The target is the L-proline carrier protein from Streptomycetaceae.

Target sequence: MTESTRTEGYEEIIAELTGFLEQRYLPEGESGLQPSSPLLEWGILTSLSTTELISFILERYRVSIPPEKIVGANFKNLDGITRLVVSLRDESADGM

Starting minibinder sequence: PSERLYRRTLELLLRYAASNPSDPAEEMRKSLREIAREARREAEEEGALEKLEEYIRQIVEIARFFFWLDGGTEEEFYRVLRRARREAGV

Predicted structure:
Amino acid sequence: MTESTRTEGYEEIIAELTGFLEQRYLPEGESGLQPSSPLLEWGILTSLSTTELISFILERYRVSIPPEKIVGANFKNLDGITRLVVSLRDESADGM
Amino acid sequence: PSERLYRRTLELLLRYAASNPSDPAEEMRKSLREIAREARREAEEEGALEKLEEYIRQIVEIARFFFWLDGGTEEEFYRVLRRARREAGV
Repeated sequence: MTESTRTEGYEEIIAELTGFLEQRYLPEGESGLQPSSPLLEWGILTSLSTTELISFILERYRVSIPPEKIVGANFKNLDGITRLVVSLRDESADGM
Repeated sequence: PSERLYRRTLELLLRYAASNPSDPAEEMRKSLREIAREARREAEEEGALEKLEEYIRQIVEIARFFFWLDGGTEEEFYRVLRRARREAGV
């Protein structure tokens, strides 16, 4: 799993995104966001937090999420966001 | 849209979101005016003004989502966009 440092896998990315959201947007002492936790319905994703998350993804993984994919269906939970980043990261890594 | 236009759009929208505006529609209008100007500059630099509508459509989808997250309606968003484009001459 750590043999190649050229691509990060689903587990590494979802752990980092989960920590990002938990540190910034959950009450102190609360953790345990699950891949299926409903980020939009729980109010964790707002205009500010979503912008910060997209900017984090751009800087950390060098992934520009296409505008047409910045929609509720893709941002409803961590599983969806992570799968999107993995897919885009793989395409970008090939182009590097 | 190019990565440069994408990054600039995110920068402008971050400023919108962080300002905690008393009039979100007015602040979104200002952001969209600048976004439209940037899209036009990119299309002109590429010699591809026919692509301007495509660029605007693509990059405003991000803004529309943020406006919706803040409780704005789709109808209100497009009204604001239309005014911003008029003001930008785009």

Every structure and effect described here comes from a computed prediction of the interface, not from a measurement.

The first mutant changes L to T at position 14 of the binder, and the modelled interaction gets stronger. This position lies in helix 1, and both the leucine and the threonine rest against target T51. Two residues in binder helix 3 also gain contacts, E61 with target P67 and L69 with target T50. A smaller, more polar side chain plausibly suits the threonine opposite it and may let the binder settle closer to the target. The mutant becomes the best design so far, and T14 is carried forward.

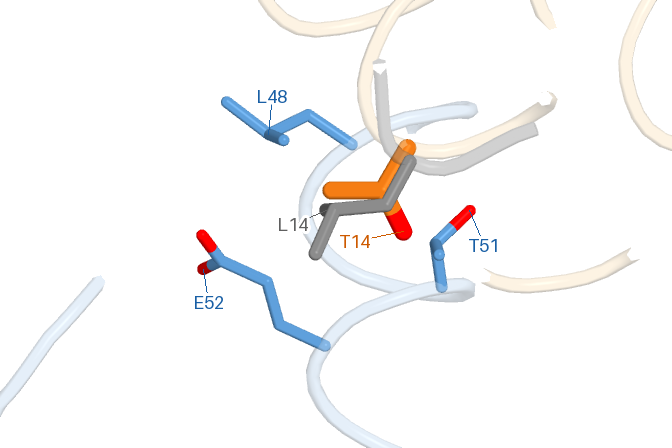
L to T at binder position 14, with the old side chain in gray, the new one in orange, and target L48, T51 and E52 in blue. The close-ups each come from a single predicted structure, whose polar contacts are dashed; some don't hold up in repeat predictions, and the text doesn't count them.

Changing F to E at position 65, in binder helix 3, is strongly disfavored by the calculation. In the best design so far, the phenylalanine ring covers target I70, V71 and G72, a largely nonpolar stretch. The mutant cannot be placed reliably on the target, so the glutamate has no contacts to interpret. A likely cause is that the change removes a broad hydrophobic surface and puts a charge where it would be costly to bury. F65 is retained.

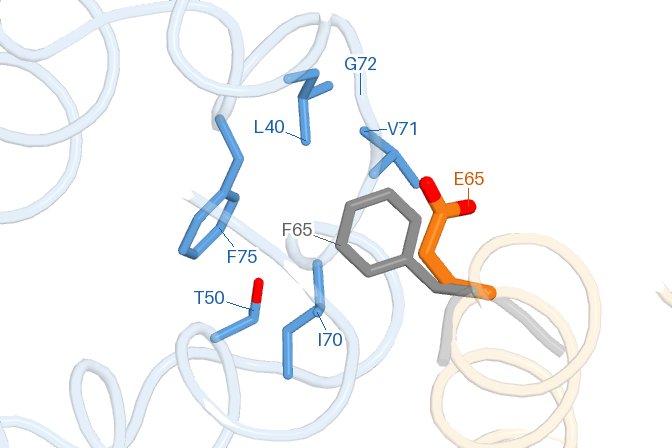
F to E at binder position 65, shown with target L40, T50, I70, V71, G72 and F75.

The change of Q to V at position 58, also in helix 3, is predicted to weaken binding. Glutamine and valine both touch target P67, but in the mutant, binder P1 no longer reaches that proline. The more hydrophobic side chain thus finds no new partner. Valine branches close to the backbone and is less suited to a helix than glutamine, which may contribute, although the contacts do not settle the cause. The design keeps Q58.

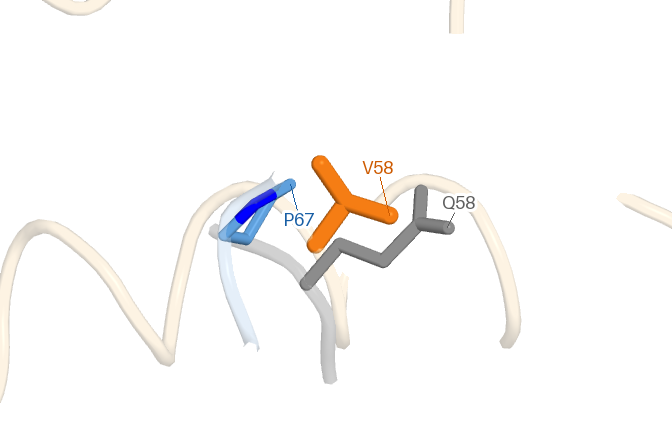
Q to V at binder position 58, shown with target P67.

In binder helix 1, Y to F at position 6 is computed to be unfavorable. The tyrosine lies along target S64 and I65 and forms a hydrogen bond to the backbone of I65. Phenylalanine, which lacks the hydroxyl, loses that bond while keeping both neighbors and adding target P67 and I70. Elsewhere, binder E61 loses contact with target P67, and binder L69 with target T50. The ring may settle differently at the expense of helix 3, so the result cannot be assigned simply to the missing hydrogen bond. Y6 stays.

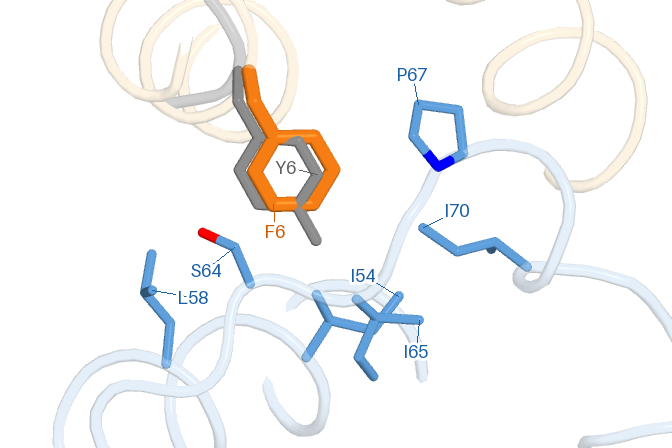
Y to F at binder position 6, shown with target I54, L58, S64, I65, P67 and I70.

With A to M at position 17, the modelled interaction gets much weaker. The alanine, in binder helix 1, sets its methyl group against target S47 and L48. The calculation finds no dependable arrangement for the methionine mutant, leaving its contacts unknown. If the two proteins approach closely enough here for a methyl to bridge the gap, a long side chain probably has too little room. The change is not carried forward.

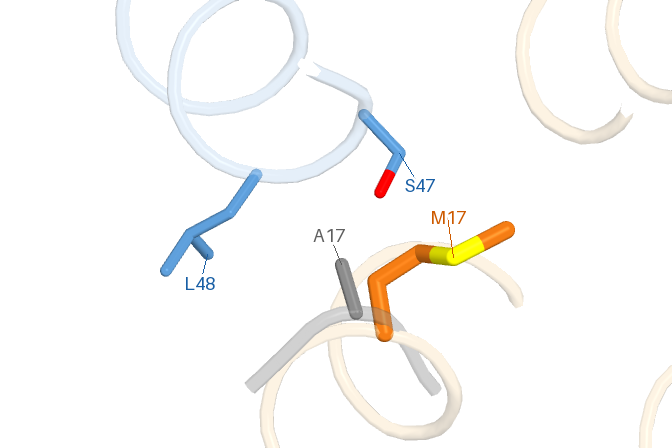
A to M at binder position 17, shown with target S47 and L48.

Another mutant at this site, A to S at position 17, is disfavored by the calculation. Serine preserves the contacts with target S47 and L48 and adds a hydrogen bond to S47, yet it ranks below alanine. The new bond may not repay the cost of taking a hydroxyl out of water, and serine is also a poorer helix former. Together with the methionine result, this suggests a preference for a side chain that is both small and nonpolar. A17 remains in place.

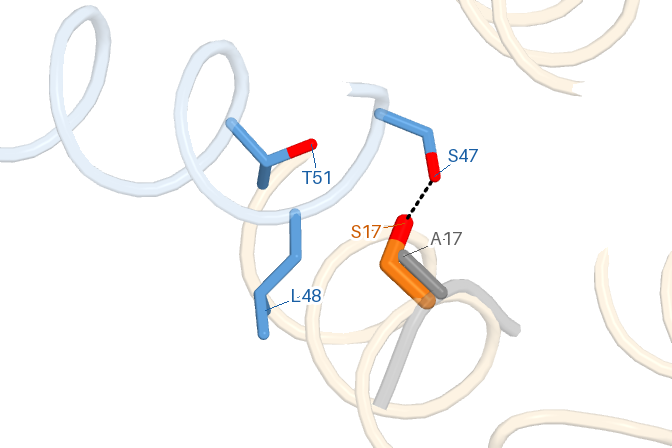
A to S at binder position 17, shown with target S47, L48 and T51.

Changing Y to A at position 6 leaves predicted binding about the same. Alanine touches target P67 and gives up the tyrosine's contacts with S64 and I65, including the backbone hydrogen bond. Binder P1 separates from target P67, and binder R7 loses both its contact with target L58 and its salt bridge to E59. In return, binder F65 reaches target L40, and binder D70 forms a hydrogen bond to the backbone of target S47. These gains may offset the losses, which would mean that neither the ring nor its hydroxyl is indispensable. With no advantage from the change, the best design so far keeps Y6.

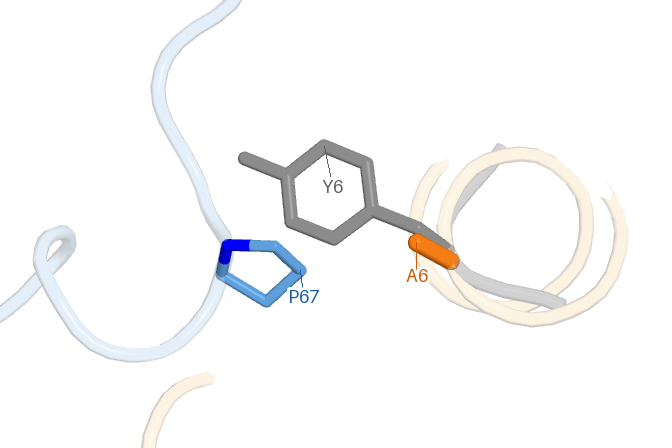
Y to A at binder position 6, shown with target P67 and with the old binder laid onto the new pose.

The change of L to K at position 69, in binder helix 3, is computed to be strongly unfavorable. Leucine sits against target T46, S47 and T50. Lysine keeps only T46 of these, extending instead to target L40 and forming a hydrogen bond to the backbone of L45. Binder E3 and Y6 gain contacts with target L58 and I54, respectively, while binder P1 loses target P67 and binder F65 loses target G72. The compact hydrophobic shape of leucine appears to matter more here than an added polar bond, and L69 is retained.

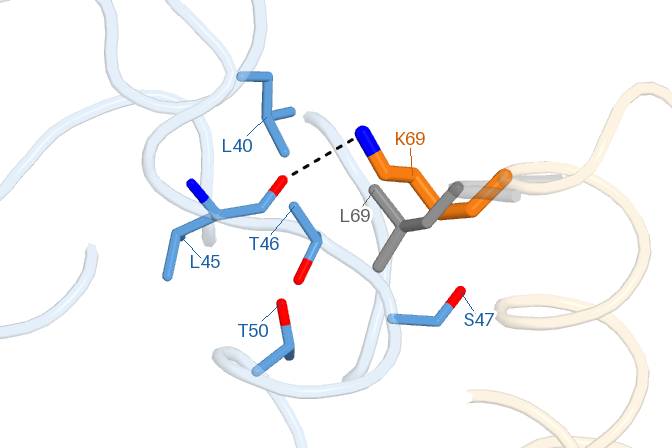
L to K at binder position 69, shown with target L40, L45, T46, S47 and T50.

A mutant with F to W at position 65 is predicted to weaken binding greatly. Tryptophan maintains the contacts with target I70, V71 and G72 and also reaches T50 and F75. However, binder P1 and E61 both come away from target P67, and binder L69 comes away from target T50. One interpretation is that the larger ring props the interface apart, gaining local contacts while disturbing the fit of other residues. The design again keeps F65.

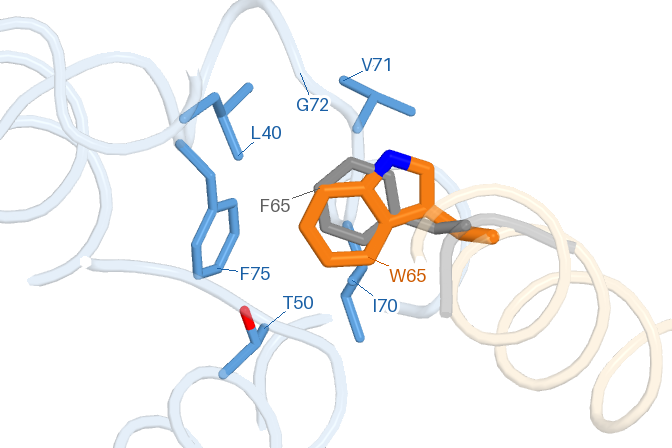
F to W at binder position 65, shown with target L40, T50, I70, V71, G72 and F75.

When the change is F to K at position 65, the modelled interaction gets far weaker. No trustworthy complex emerges, so it is unknown what replaces the ring's contacts with target I70, V71 and G72. Since glutamate and lysine both fare badly, the sign of the charge is unlikely to be the problem. This patch more probably calls for an uncharged side chain of suitable size. The best design so far still differs from the start only by T14.

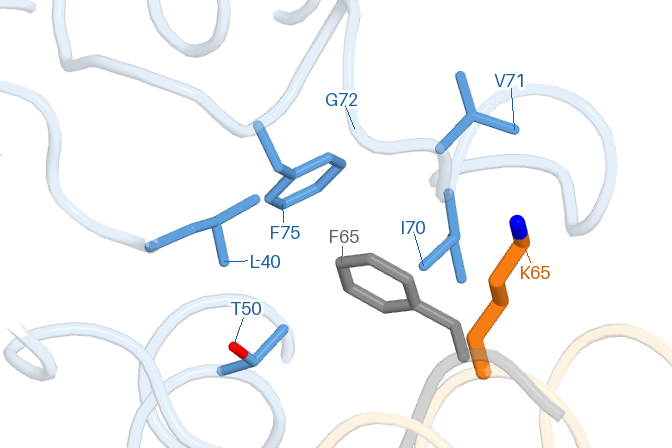
F to K at binder position 65, shown with target L40, T50, I70, V71, G72 and F75.

Changing E to L at position 61, in binder helix 3, is favored by the calculation. The glutamate touches only target P67, whereas leucine lies against both P67 and E68. Leucine offers a nonpolar surface to the proline ring and removes a negative charge from the neighborhood of an acidic target residue. Either effect could account for the gain. This mutant becomes the best design so far, carrying T14 and L61.

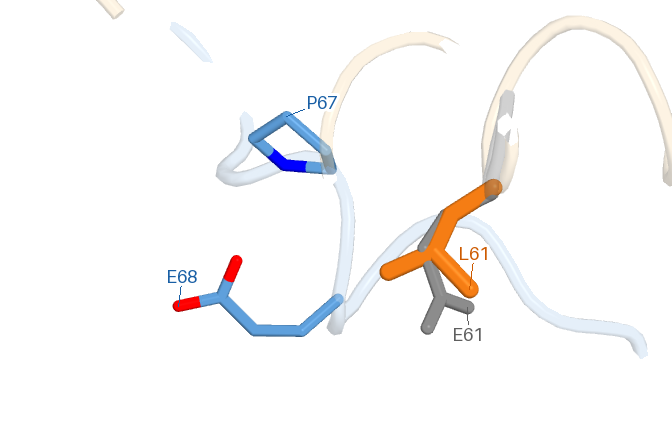
E to L at binder position 61, shown with target P67 and E68.

On that background, F to Y at position 65 is computed to be roughly neutral. Tyrosine covers the same target residues as phenylalanine, I70, V71 and G72, although binder L69 loses its contact with target T46. The site seems to accept a single six-membered aromatic ring with or without a hydroxyl, in contrast to the bulkier tryptophan and the charged residues. As tyrosine brings no clear benefit, F65 stays.

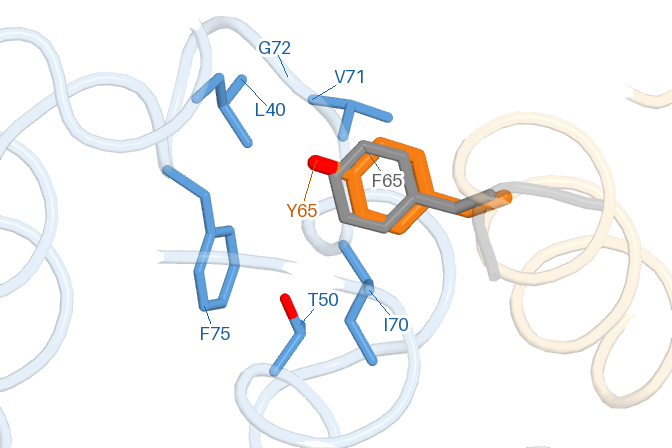
F to Y at binder position 65, shown with target L40, T50, I70, V71, G72 and F75.

The change of L to H at position 61 is predicted to weaken binding. Histidine meets target P67 and E68 just as leucine does, so the identity of the partners does not explain the difference. Its flat, more polar ring may be a poorer match for the proline than an aliphatic side chain, an inference that also fits the preference for leucine over glutamate. L61 is retained.

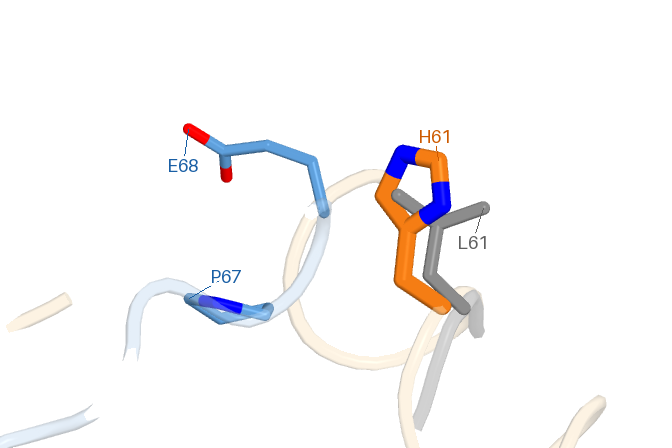
L to H at binder position 61, shown with target P67 and E68.

At the binder's N-terminal loop, P to M at position 1 is computed to be favorable. The original proline rests against target P67, while methionine only grazes it, and no new contact appears elsewhere. The contacts therefore do not explain the improvement. A less rigid chain end might help, but that remains conjecture. M1 joins T14 and L61 in the best design so far.

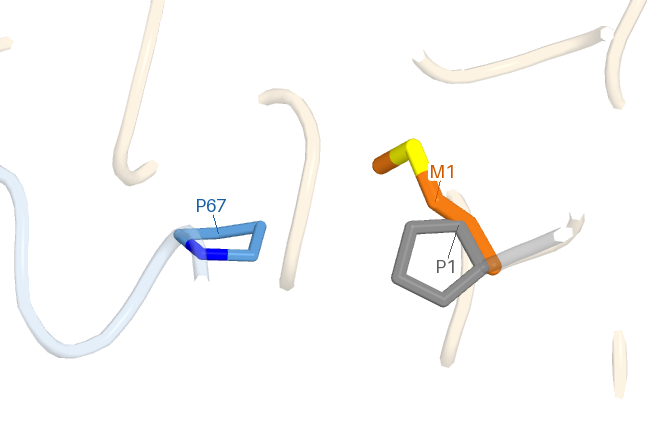
P to M at binder position 1, shown with target P67.

With D to N at position 70, in binder helix 3, the modelled interaction gets weaker. Aspartate forms a hydrogen bond to target S47, whereas asparagine makes only marginal contact with that serine. A hydrogen bond between binder T14 and target T51, present in the best design so far, also disappears. Because the two side chains are nearly the same size, the likely difference is that the charged carboxylate accepts a hydrogen bond more effectively than the neutral amide. The design keeps D70.

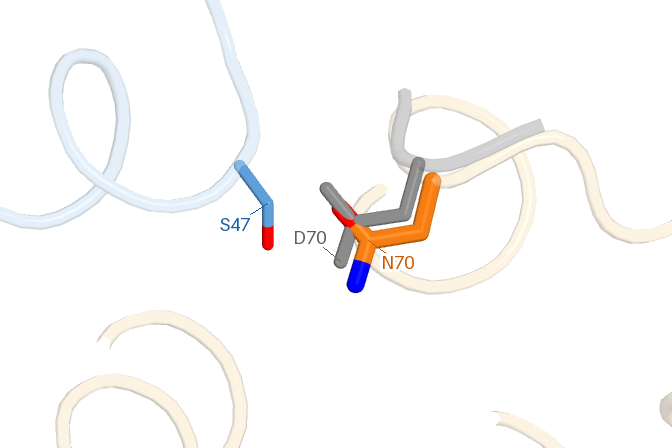
D to N at binder position 70, shown with target S47.

Changing F to I at position 66, also in helix 3, is predicted to strengthen binding. Phenylalanine contacts target T50, T51 and I54, and isoleucine keeps both threonines while exchanging I54 for S47. Binder Y6 gains target P67 and binder F65 gains target T50, although binder T14 no longer nestles as closely against target T51. The smaller hydrophobic side chain may fit this part of the target helix better and allow neighboring residues to draw in. I66 is carried forward.

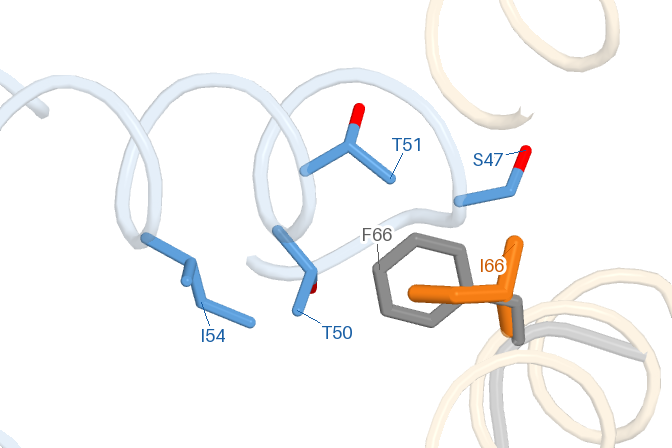
F to I at binder position 66, shown with target S47, T50, T51 and I54.

The best design overall combines P to M at position 1, L to T at position 14, E to L at position 61 and F to I at position 66. Its modelled interaction is much stronger than that of the starting design, and its interface is predicted with confidence.

Final minibinder sequence: MSERLYRRTLELLTRYAASNPSDPAEEMRKSLREIAREARREAEEEGALEKLEEYIRQIVLIARFIFWLDGGTEEEFYRVLRRARREAGV

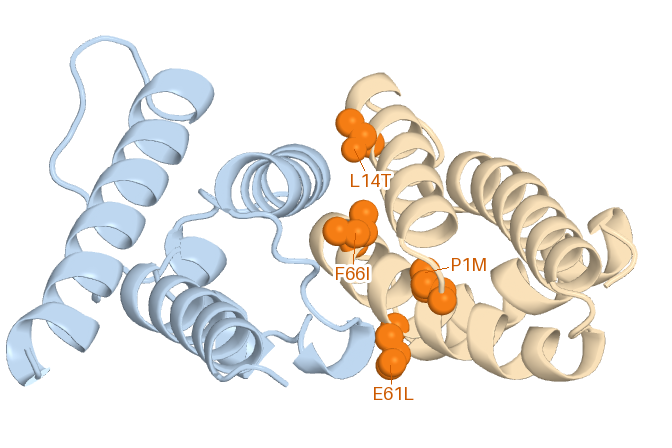
The whole final complex, with the target in pale blue, the binder in pale orange, and the side chains that differ from the start as orange spheres.

For this target, the predictions favor a binder that presents two helices with closely fitted, mostly nonpolar side chains and a few polar contacts. On binder helix 3, position 65 is best served by phenylalanine or tyrosine over target I70, V71 and G72, and in the final design F65 also reaches T50 and F75. Aliphatic residues are preferred around it: leucine at 61 against target P67 and E68, isoleucine at 66 against S47, T50 and T51, and leucine at 69 against T46, S47 and T50. Aspartate at 70 supplies a hydrogen bond to target S47, and glutamine is preferred to valine at 58, beside target P67.

On binder helix 1, the predictions favor small residues opposite target S47 to T51, with threonine at 14 hydrogen bonding to T51 and alanine at 17 against S47 and L48. Binder Y6 spans target L58, S64, I65 and P67, although alanine does about as well there and phenylalanine does worse. Methionine is favored over proline at position 1 for reasons the contacts leave open. Binder R7 forms a salt bridge to target E59, binder L10 meets target I54, and binder I62 meets target P67 and I70, but no mutant tests these positions.

The changes the predictions most strongly disfavor are a charge at binder position 65, lysine at 69, and extra bulk in the form of tryptophan at 65 or methionine at 17. Serine at 17, histidine at 61 and asparagine at 70 are also computed to be unfavorable. An added contact or hydrogen bond does not by itself improve predicted binding, so each side chain is best judged by how well the whole interface fits around it.